Researcher: The target is KLLA0E10165p from Kluyveromyces: MTDLNPAIDLKSDSGVSPKQKLQWKIQVLLHINSMLIKKSQETRTMYESRQVPTLASLSKEQMEQILIQYTKRIHCNLHTISQINQGNLAAKPPIMDPPPNPFLSNTASAQERQQDMLVKMYLLMNRMFQLW

The starting minibinder is: MSKEELEKKKEEMKKQGRIPPIELMLDNPENLDLMLEYFDLALEVKKNPDAPDVKEKVEKIKELADRLDEAYDEAIEKSLQ

This is the structural model for those sequences.
Amino acid sequence: MTDLNPAIDLKSDSGVSPKQKLQWKIQVLLHINSMLIKKSQETRTMYESRQVPTLASLSKEQMEQILIQYTKRIHCNLHTISQINQGNLAAKPPIMDPPPNPFLSNTASAQERQQDMLVKMYLLMNRMFQLW
Amino acid sequence: MSKEELEKKKEEMKKQGRIPPIELMLDNPENLDLMLEYFDLALEVKKNPDAPDVKEKVEKIKELADRLDEAYDEAIEKSLQ
């Protein structure tokens, strides 16, 4: 059985049903939201500890502005899921770029930023919504 | 477990309304990289269906799909232990 074989025949996409494509889109958005929630909780907790240098350099206002970007993305993703469930099969998230990672130095290279798991998940989401 | 046993358990999960989540694969960064490679190739083929290397890319896409299916089955099997 090839439940995860989405493109055995690219001409017809016979390996993946339209319903399966939508389910994978929804699951990717939900996984991203789980990561956003976890990262938001970690950011607030570790900011209060003052032991992470990149976080300690932020004012409370700066830290909260970063977390607002996380919350906004969570809401955008939930809205997209709701639109898909209501039959808008062309729905995509309004914000498709990852939020800032406050644990990374502002001097981190593009390659270092691309190893961030949340960045990789946003790449996957972009590709999936582009192909399907 | 055997292939038949795994497929039967997957059917039981579907009947219970339990769709095995993609999350089982996405927590492993090697699987995420594999999925990214798959989608990148699929997009290249879709964008340039007449390119001279399309046949090679389609063959690689099928190979990646098989590897992803194996990873998914393995993840399901571990989740049931």

Modeller: Every structure and binding effect discussed here is computed, and none is measured.

Researcher: The first variant changes the binder's Leu26 to Pro and Asp69 to Val. Leu26, in a loop, rests against the target's His31 and Met121, while Asp69, in helix 3, grazes target Thr2, Leu4 and Asn5. Is this predicted to improve on the start?

Modeller: No, it is a large step backward, so the start remains the working design. Neither new residue keeps a steady contact, and the binder shifts, losing the hydrogen bond from its Ile22 backbone to target Gln27. Proline may both remove a hydrophobic anchor and constrain the loop.

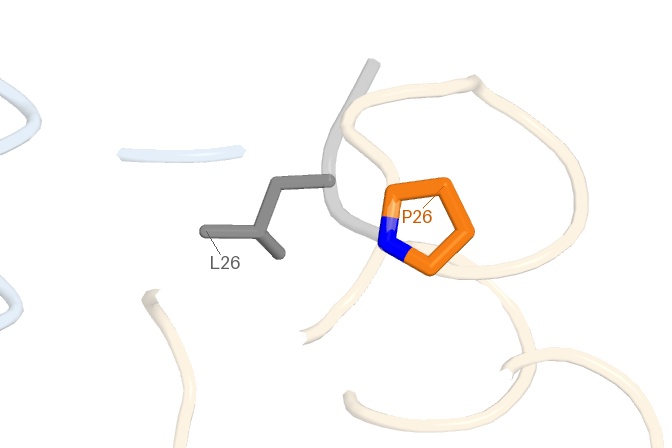
Leu26 to Pro, with the old binder laid onto the new pose and no target residue near enough to draw; close-ups show old side chains gray, new ones orange and target residues blue. In every panel, a dashed line is a polar contact in that particular model; only those that persist from model to model count as bonds in the text.

Researcher: Next come Lys14 to Tyr, in helix 1, and Asp69 to Arg. Lys14 only brushes the target's Met1, and Asp69 skims the same terminal stretch. Does this variant hold on more tightly?

Modeller: Seemingly not; its predicted grip stays similar, and neither replacement is kept. Tyr14 settles against target Gln20, while Arg69 finds no lasting partner. The original light contacts probably contribute little.

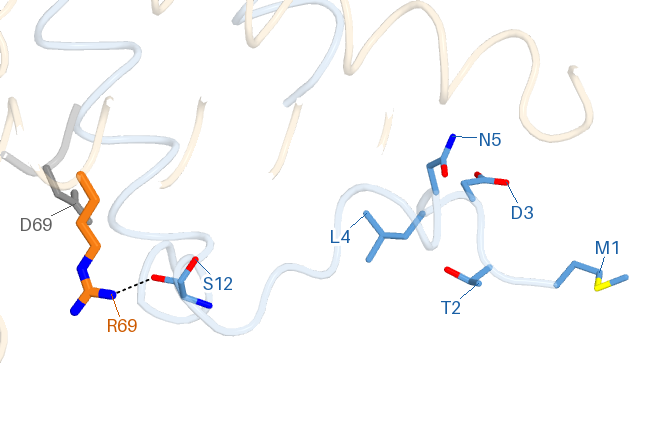
Asp69 to Arg, with target Met1 through Asn5 and Ser12.

Researcher: In helix 2, take Phe39 to Ile and Leu43 to Gln. Phe39 lies against the target's Leu124, Arg127, Met128, Leu131 and Trp132, and Leu43 against Arg127, Gln130 and Leu131. Does this bind more tightly than the working design?

Modeller: No, much less tightly, the prediction says. Ile39 reaches only Trp132 and Gln43 only Leu131, and the binder's Ala42 leaves Leu131. A shorter branched residue and a polar one probably cover this largely hydrophobic patch poorly.

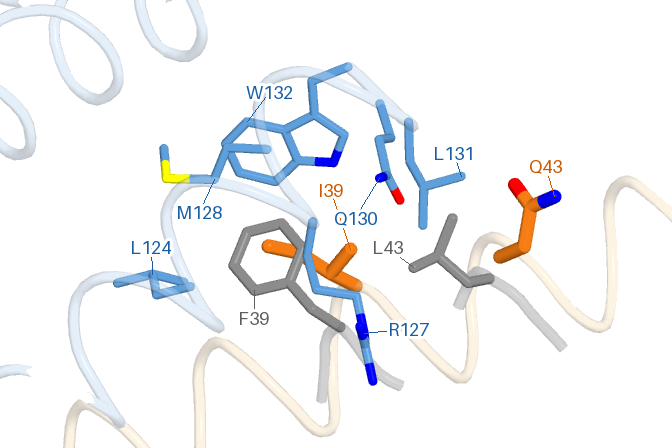
Phe39 to Ile and Leu43 to Gln, with target Leu124, Arg127, Met128 and Gln130 through Trp132.

Researcher: Now Met25 to Phe and Pro29 to Ser. Met25, in the loop, has no steady partner; Pro29, early in helix 2, touches target Met117. Is affinity enhanced?

Modeller: Yes, predicted affinity is enhanced, and this becomes the working design. Phe25 packs against target Trp24, and Ser29 hydrogen-bonds to target Lys120. As the pose adjusts, binder Leu26 also reaches target Val28. Either the aromatic pairing or the new hydroxyl could account for the gain.

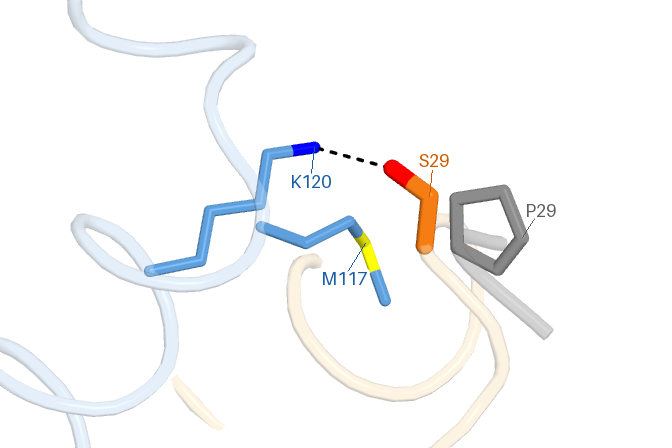
Pro29 to Ser, with target Met117 and Lys120.

Researcher: Leu36 in helix 2 now contacts the target's Lys120, Leu123, Leu124 and Arg127, and Tyr38 contacts its Ile8. How would Leu36 to Ile with Tyr38 to Asn change engagement?

Modeller: Predicted engagement is about unchanged, so neither is adopted. Ile36 retains all those partners except Arg127, and Asn38 stays against Ile8 while hydrogen-bonding to its backbone. Largely preserved packing may explain the tie.

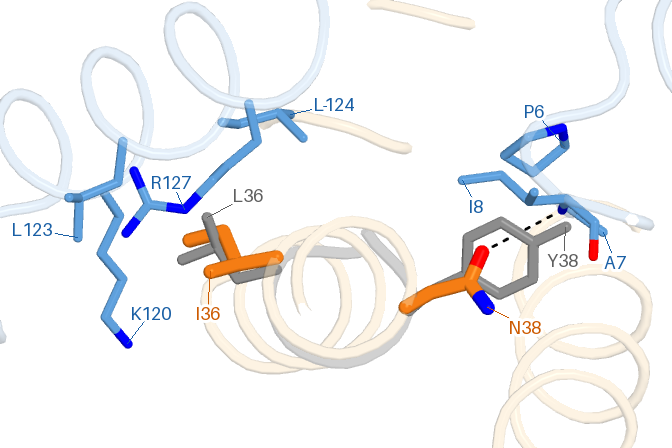
Leu36 to Ile and Tyr38 to Asn, with target Pro6 through Ile8, Lys120, Leu123, Leu124 and Arg127.

Researcher: Consider Phe39 to Ser with Leu68 to Lys. Phe39 still covers the patch around target Met128, and Leu68, in helix 3, leans on target Leu10. Is that a gain or a loss?

Modeller: A loss, as modelled. Ser39 touches only Arg127, Lys68 has no stable contact, and binder Met35 leaves target Trp24. Both replacements put polar groups where hydrophobic ones sat, which plausibly costs packing.

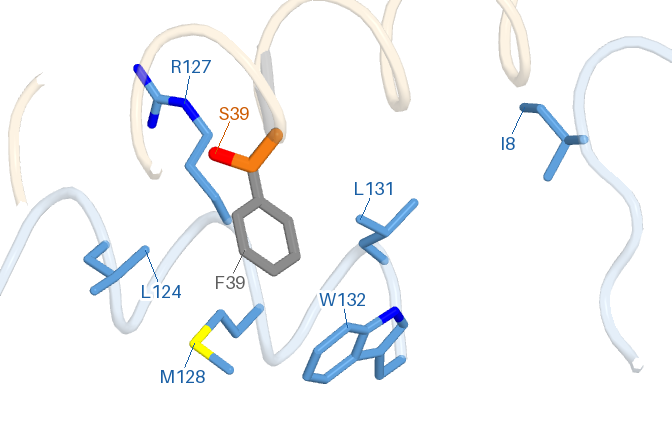
Phe39 to Ser, with target Ile8, Leu124, Arg127, Met128, Leu131 and Trp132.

Researcher: In helix 3, take Asp69 to Val and Tyr72 to Gln. Both currently touch the target's Lys11, and Asp69 hydrogen-bonds to its backbone. Is an improvement predicted?

Modeller: No, the two designs are roughly equal, and the working design stands. Val69 loses steady contact and Gln72 just grazes target Trp24, while the binder's Arg18 and Ile19 pick up target Gln20. The Lys11 contacts seem dispensable, or the shifted loop compensates.

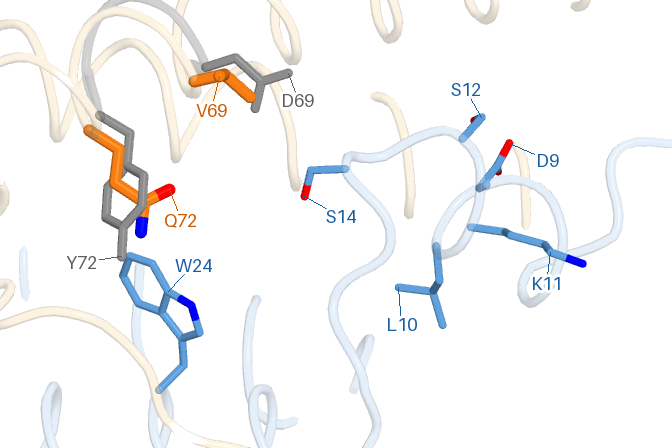
Asp69 to Val and Tyr72 to Gln, with target Asp9 through Ser12, Ser14 and Trp24.

Researcher: What about Leu26 to Val and Tyr38 to Lys? Leu26 spans the target's Val28, His31 and Met121, and Tyr38 sits on its Ile8. Does the grip tighten?

Modeller: Seemingly not; the predicted grip loosens greatly. Val26 keeps His31 and Met121 but misses Val28, and Lys38 trades Ile8 for a hydrogen bond to target Ser12. Valine may be too short, though the new lysine could also be responsible.

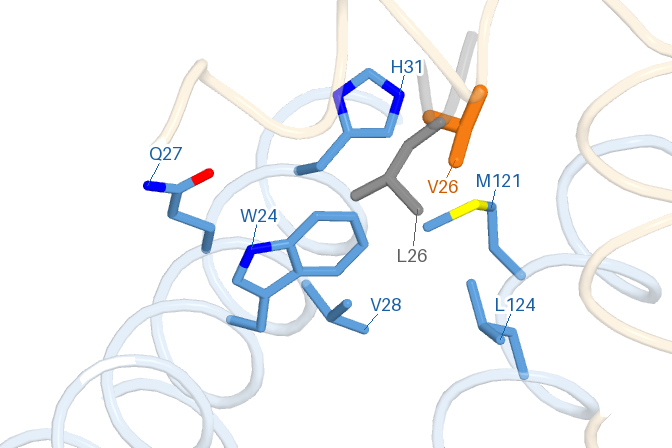
Leu26 to Val, with target Trp24, Gln27, Val28, His31, Met121 and Leu124.

Researcher: Next are Met35 to Asp and Leu36 to Tyr, in helix 2. Met35 touches the target's Trp24 and Leu124, and Leu36 its Lys120, Leu123, Leu124 and Arg127. Is binding tighter?

Modeller: No, it is predicted to be far weaker. No reliable pose emerges, so new contacts cannot be assigned. Burying a charge against hydrophobic residues is usually costly, and tyrosine may crowd the neighbouring site.

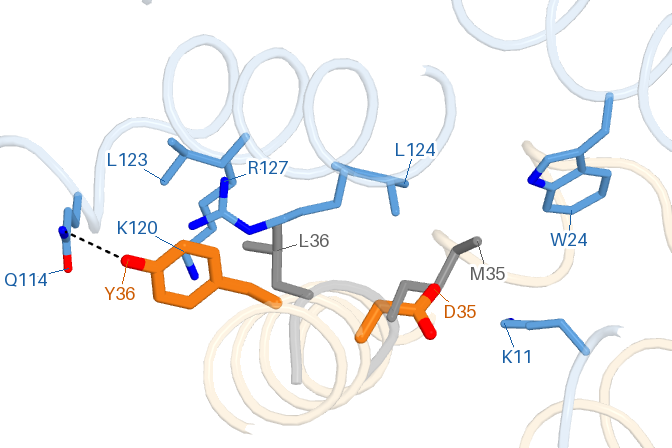
Met35 to Asp and Leu36 to Tyr, with target residues including Trp24, Lys120, Leu123 and Leu124.

Researcher: Then Phe25 to Ile and Asp33 to Tyr. Phe25 rests on target Trp24, and Asp33, in helix 2, forms a salt bridge with target Lys120. Does affinity rise?

Modeller: No, computed affinity is greatly diminished. Neither new residue holds a steady contact, and binder Ser29 loses its bond to Lys120. Aromatic packing and charge pairing vanish together, so either could explain it.

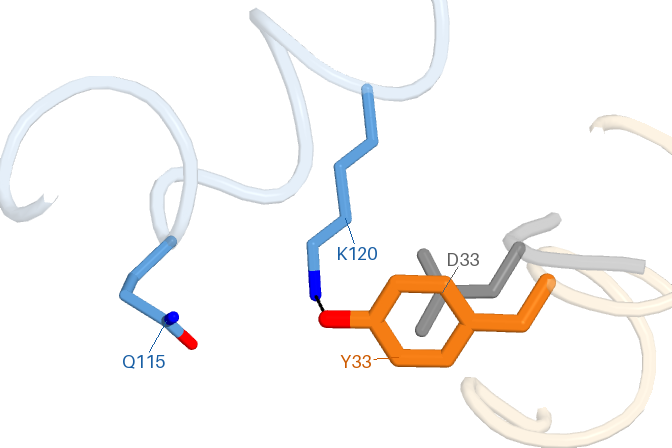
Asp33 to Tyr, with target Gln115 and Lys120.

Researcher: Suppose Asp33 to Tyr comes with Asp69 to Val instead. The aspartates engage the target's Lys120 and Lys11, respectively. What happens to engagement?

Modeller: It weakens sharply in the prediction. Tyr33 lies against Lys120 without a salt bridge, Ser29's hydrogen bond goes again, and Val69 has no firm partner. Since Val69 was tolerated alongside Gln72, losing Asp33 is the likelier cause.

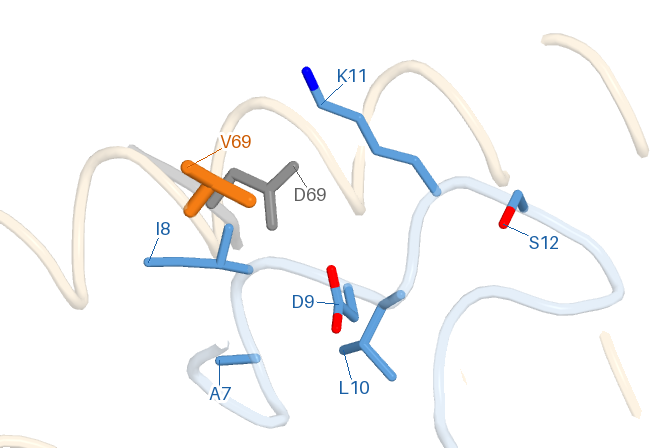
Asp69 to Val, with target Ala7 through Ser12.

Researcher: Take Phe39 to Ile with Leu43 to Tyr. The original pair covers the target from Leu124 to Trp132, sharing Arg127 and Leu131. Gain or loss?

Modeller: A predicted loss. Ile39 touches Met128, Leu131 and Trp132, and Tyr43 only Leu131. Neither reaches Arg127, which suggests that shape matters here as well as hydrophobicity.

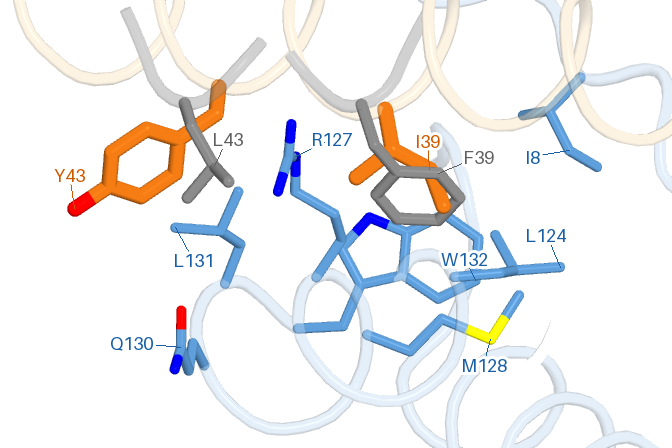
Phe39 to Ile and Leu43 to Tyr, with target residues including Arg127, Met128, Leu131 and Trp132.

Researcher: Now Asp33 to Ala and Lys46 to Gln. Asp33 pairs with target Lys120, and Lys46, further along helix 2, packs against target Leu131. Is this an improvement?

Modeller: No, it is a large predicted step backward. Ala33 has no steady partner and Gln46 merely brushes Leu131. With the pose otherwise holding, the missing salt bridge is a strong suspect, although Gln46 may contribute.

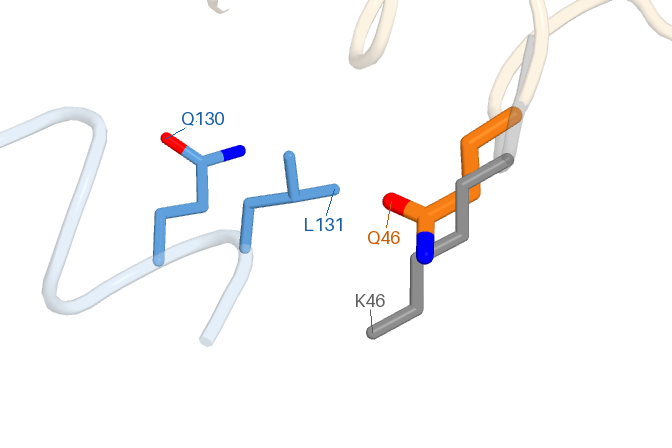
Lys46 to Gln, with target Gln130 and Leu131.

Researcher: What of Leu36 to Ile with Phe39 to Leu? Leu36 contacts the target's Lys120, Leu123, Leu124 and Arg127; Phe39 shares the last two and adds Met128, Leu131 and Trp132. Does this hold more tightly?

Modeller: Seemingly yes, by the prediction, and it becomes the working design. Ile36 gives up Arg127, and Leu39 keeps only Arg127 and Met128, so local contacts do not explain the gain. The pose shifts, however: binder Lys14 hydrogen-bonds to the target's Gly15 backbone and packs against Gln20, which also bonds to the binder's Arg18 backbone. The pair may let the binder seat better overall.

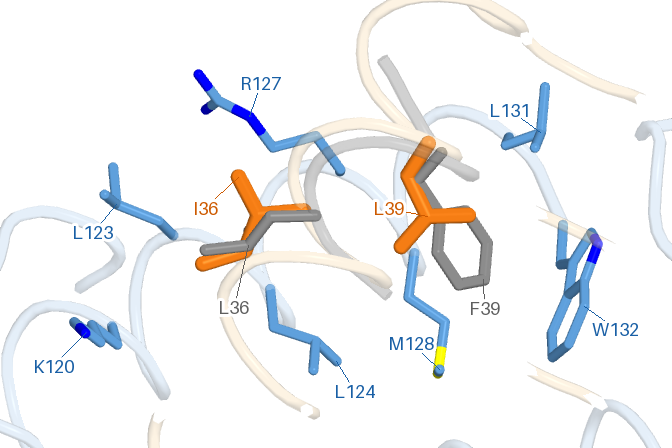
Leu36 to Ile and Phe39 to Leu, with target residues including Lys120, Leu124, Arg127 and Met128.

Researcher: Next, Glu23 to Asp and Ile36 to Met. Glu23, in the loop, skims the target's Gln27 and His31, while Ile36 touches its Lys120, Leu123 and Leu124. Is binding tighter?

Modeller: No, it is modelled as less tight. Asp23 gains a hydrogen bond to His31, and Met36 exchanges Lys120 for Arg127. But binder Lys14 and Arg18 lose their hold on target Gly15 and Gln20, which may outweigh the new bond.

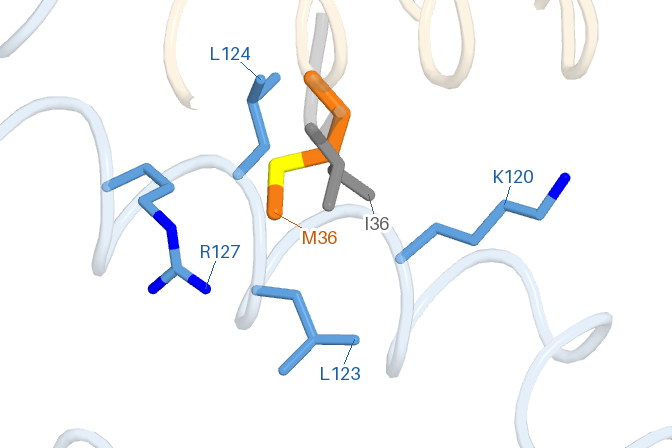
Ile36 to Met, with target Lys120, Leu123, Leu124 and Arg127.

Researcher: Consider Leu26 to Lys and Asp33 to Ser. Leu26 sits among the target's Val28, His31 and Met121, and Asp33 bridges to its Lys120. Is affinity enhanced?

Modeller: No, predicted affinity falls steeply. Lys26 makes no lasting contact, Ser33 offers Lys120 only a hydrogen bond, and the Lys14 and Arg18 contacts disappear. A charge probably suits the Leu26 site poorly, and a neutral hydroxyl may not substitute for a carboxylate.

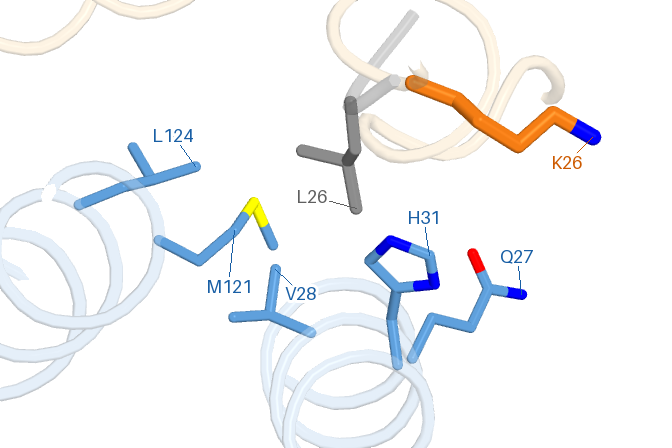
Leu26 to Lys, with target Gln27, Val28, His31, Met121 and Leu124.

Researcher: How would Pro20 to Ala and Lys46 to Glu change engagement? Pro20, in the loop, grazes target Gln27, and Lys46 now only brushes target Gln130 and Leu131.

Modeller: Engagement is predicted to weaken. Ala20 has no steady contact and Glu46 still skims Leu131, small changes that hardly explain it. The Lys14 and Arg18 contacts go again, perhaps because proline helped shape the loop.

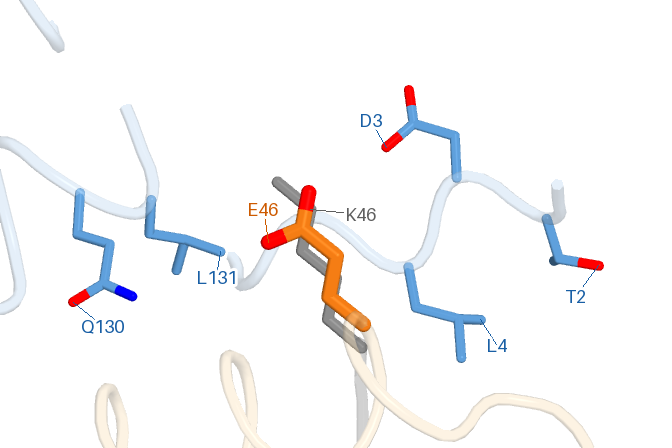
Lys46 to Glu, with target Thr2 through Leu4, Gln130 and Leu131.

Researcher: Which design is best overall?

Modeller: The one carrying Met25 to Phe, Pro29 to Ser, Leu36 to Ile and Phe39 to Leu. It is predicted to bind far better than the start, with a confidently modelled interface: MSKEELEKKKEEMKKQGRIPPIELFLDNSENLDLMIEYLDLALEVKKNPDAPDVKEKVEKIKELADRLDEAYDEAIEKSLQ

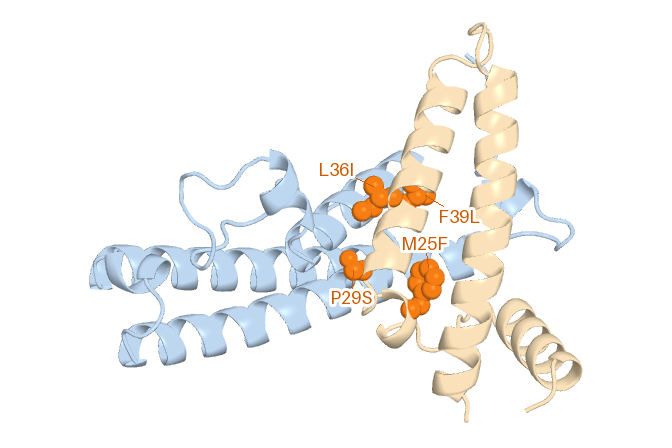
The final complex, with the target pale blue, the binder pale orange and side chains that differ from the start as orange spheres.

Researcher: What does this target want from a binder?

Modeller: The predictions favor a hydrophobic face on the loop and helix 2. In the loop, Ile19, Ile22 and Phe25 gather around target Trp24, and Leu26 meets target Val28, His31 and Met121. In helix 2, Leu32, Met35, Ile36, Leu39, Ala42 and Leu43 follow the target from Met117 to Leu131. Leucine or isoleucine fits at binder position 36, and leucine or phenylalanine at 39.

They also favor polar partners alongside that face: Asp33 and Ser29 for target Lys120, and Lys14 and the Arg18 backbone near target Gly15 and Gln20. Asp40 pairs with target Arg127, though no variant tests it. Binder position 69 seems tolerant.

Because replacements come in pairs, individual blame remains an inference. Still, the predictions argue against removing the acid at binder position 33, putting proline, valine or lysine at 26, pairing aspartate at 35 with tyrosine at 36, or using isoleucine or serine at 39 and glutamine or tyrosine at 43.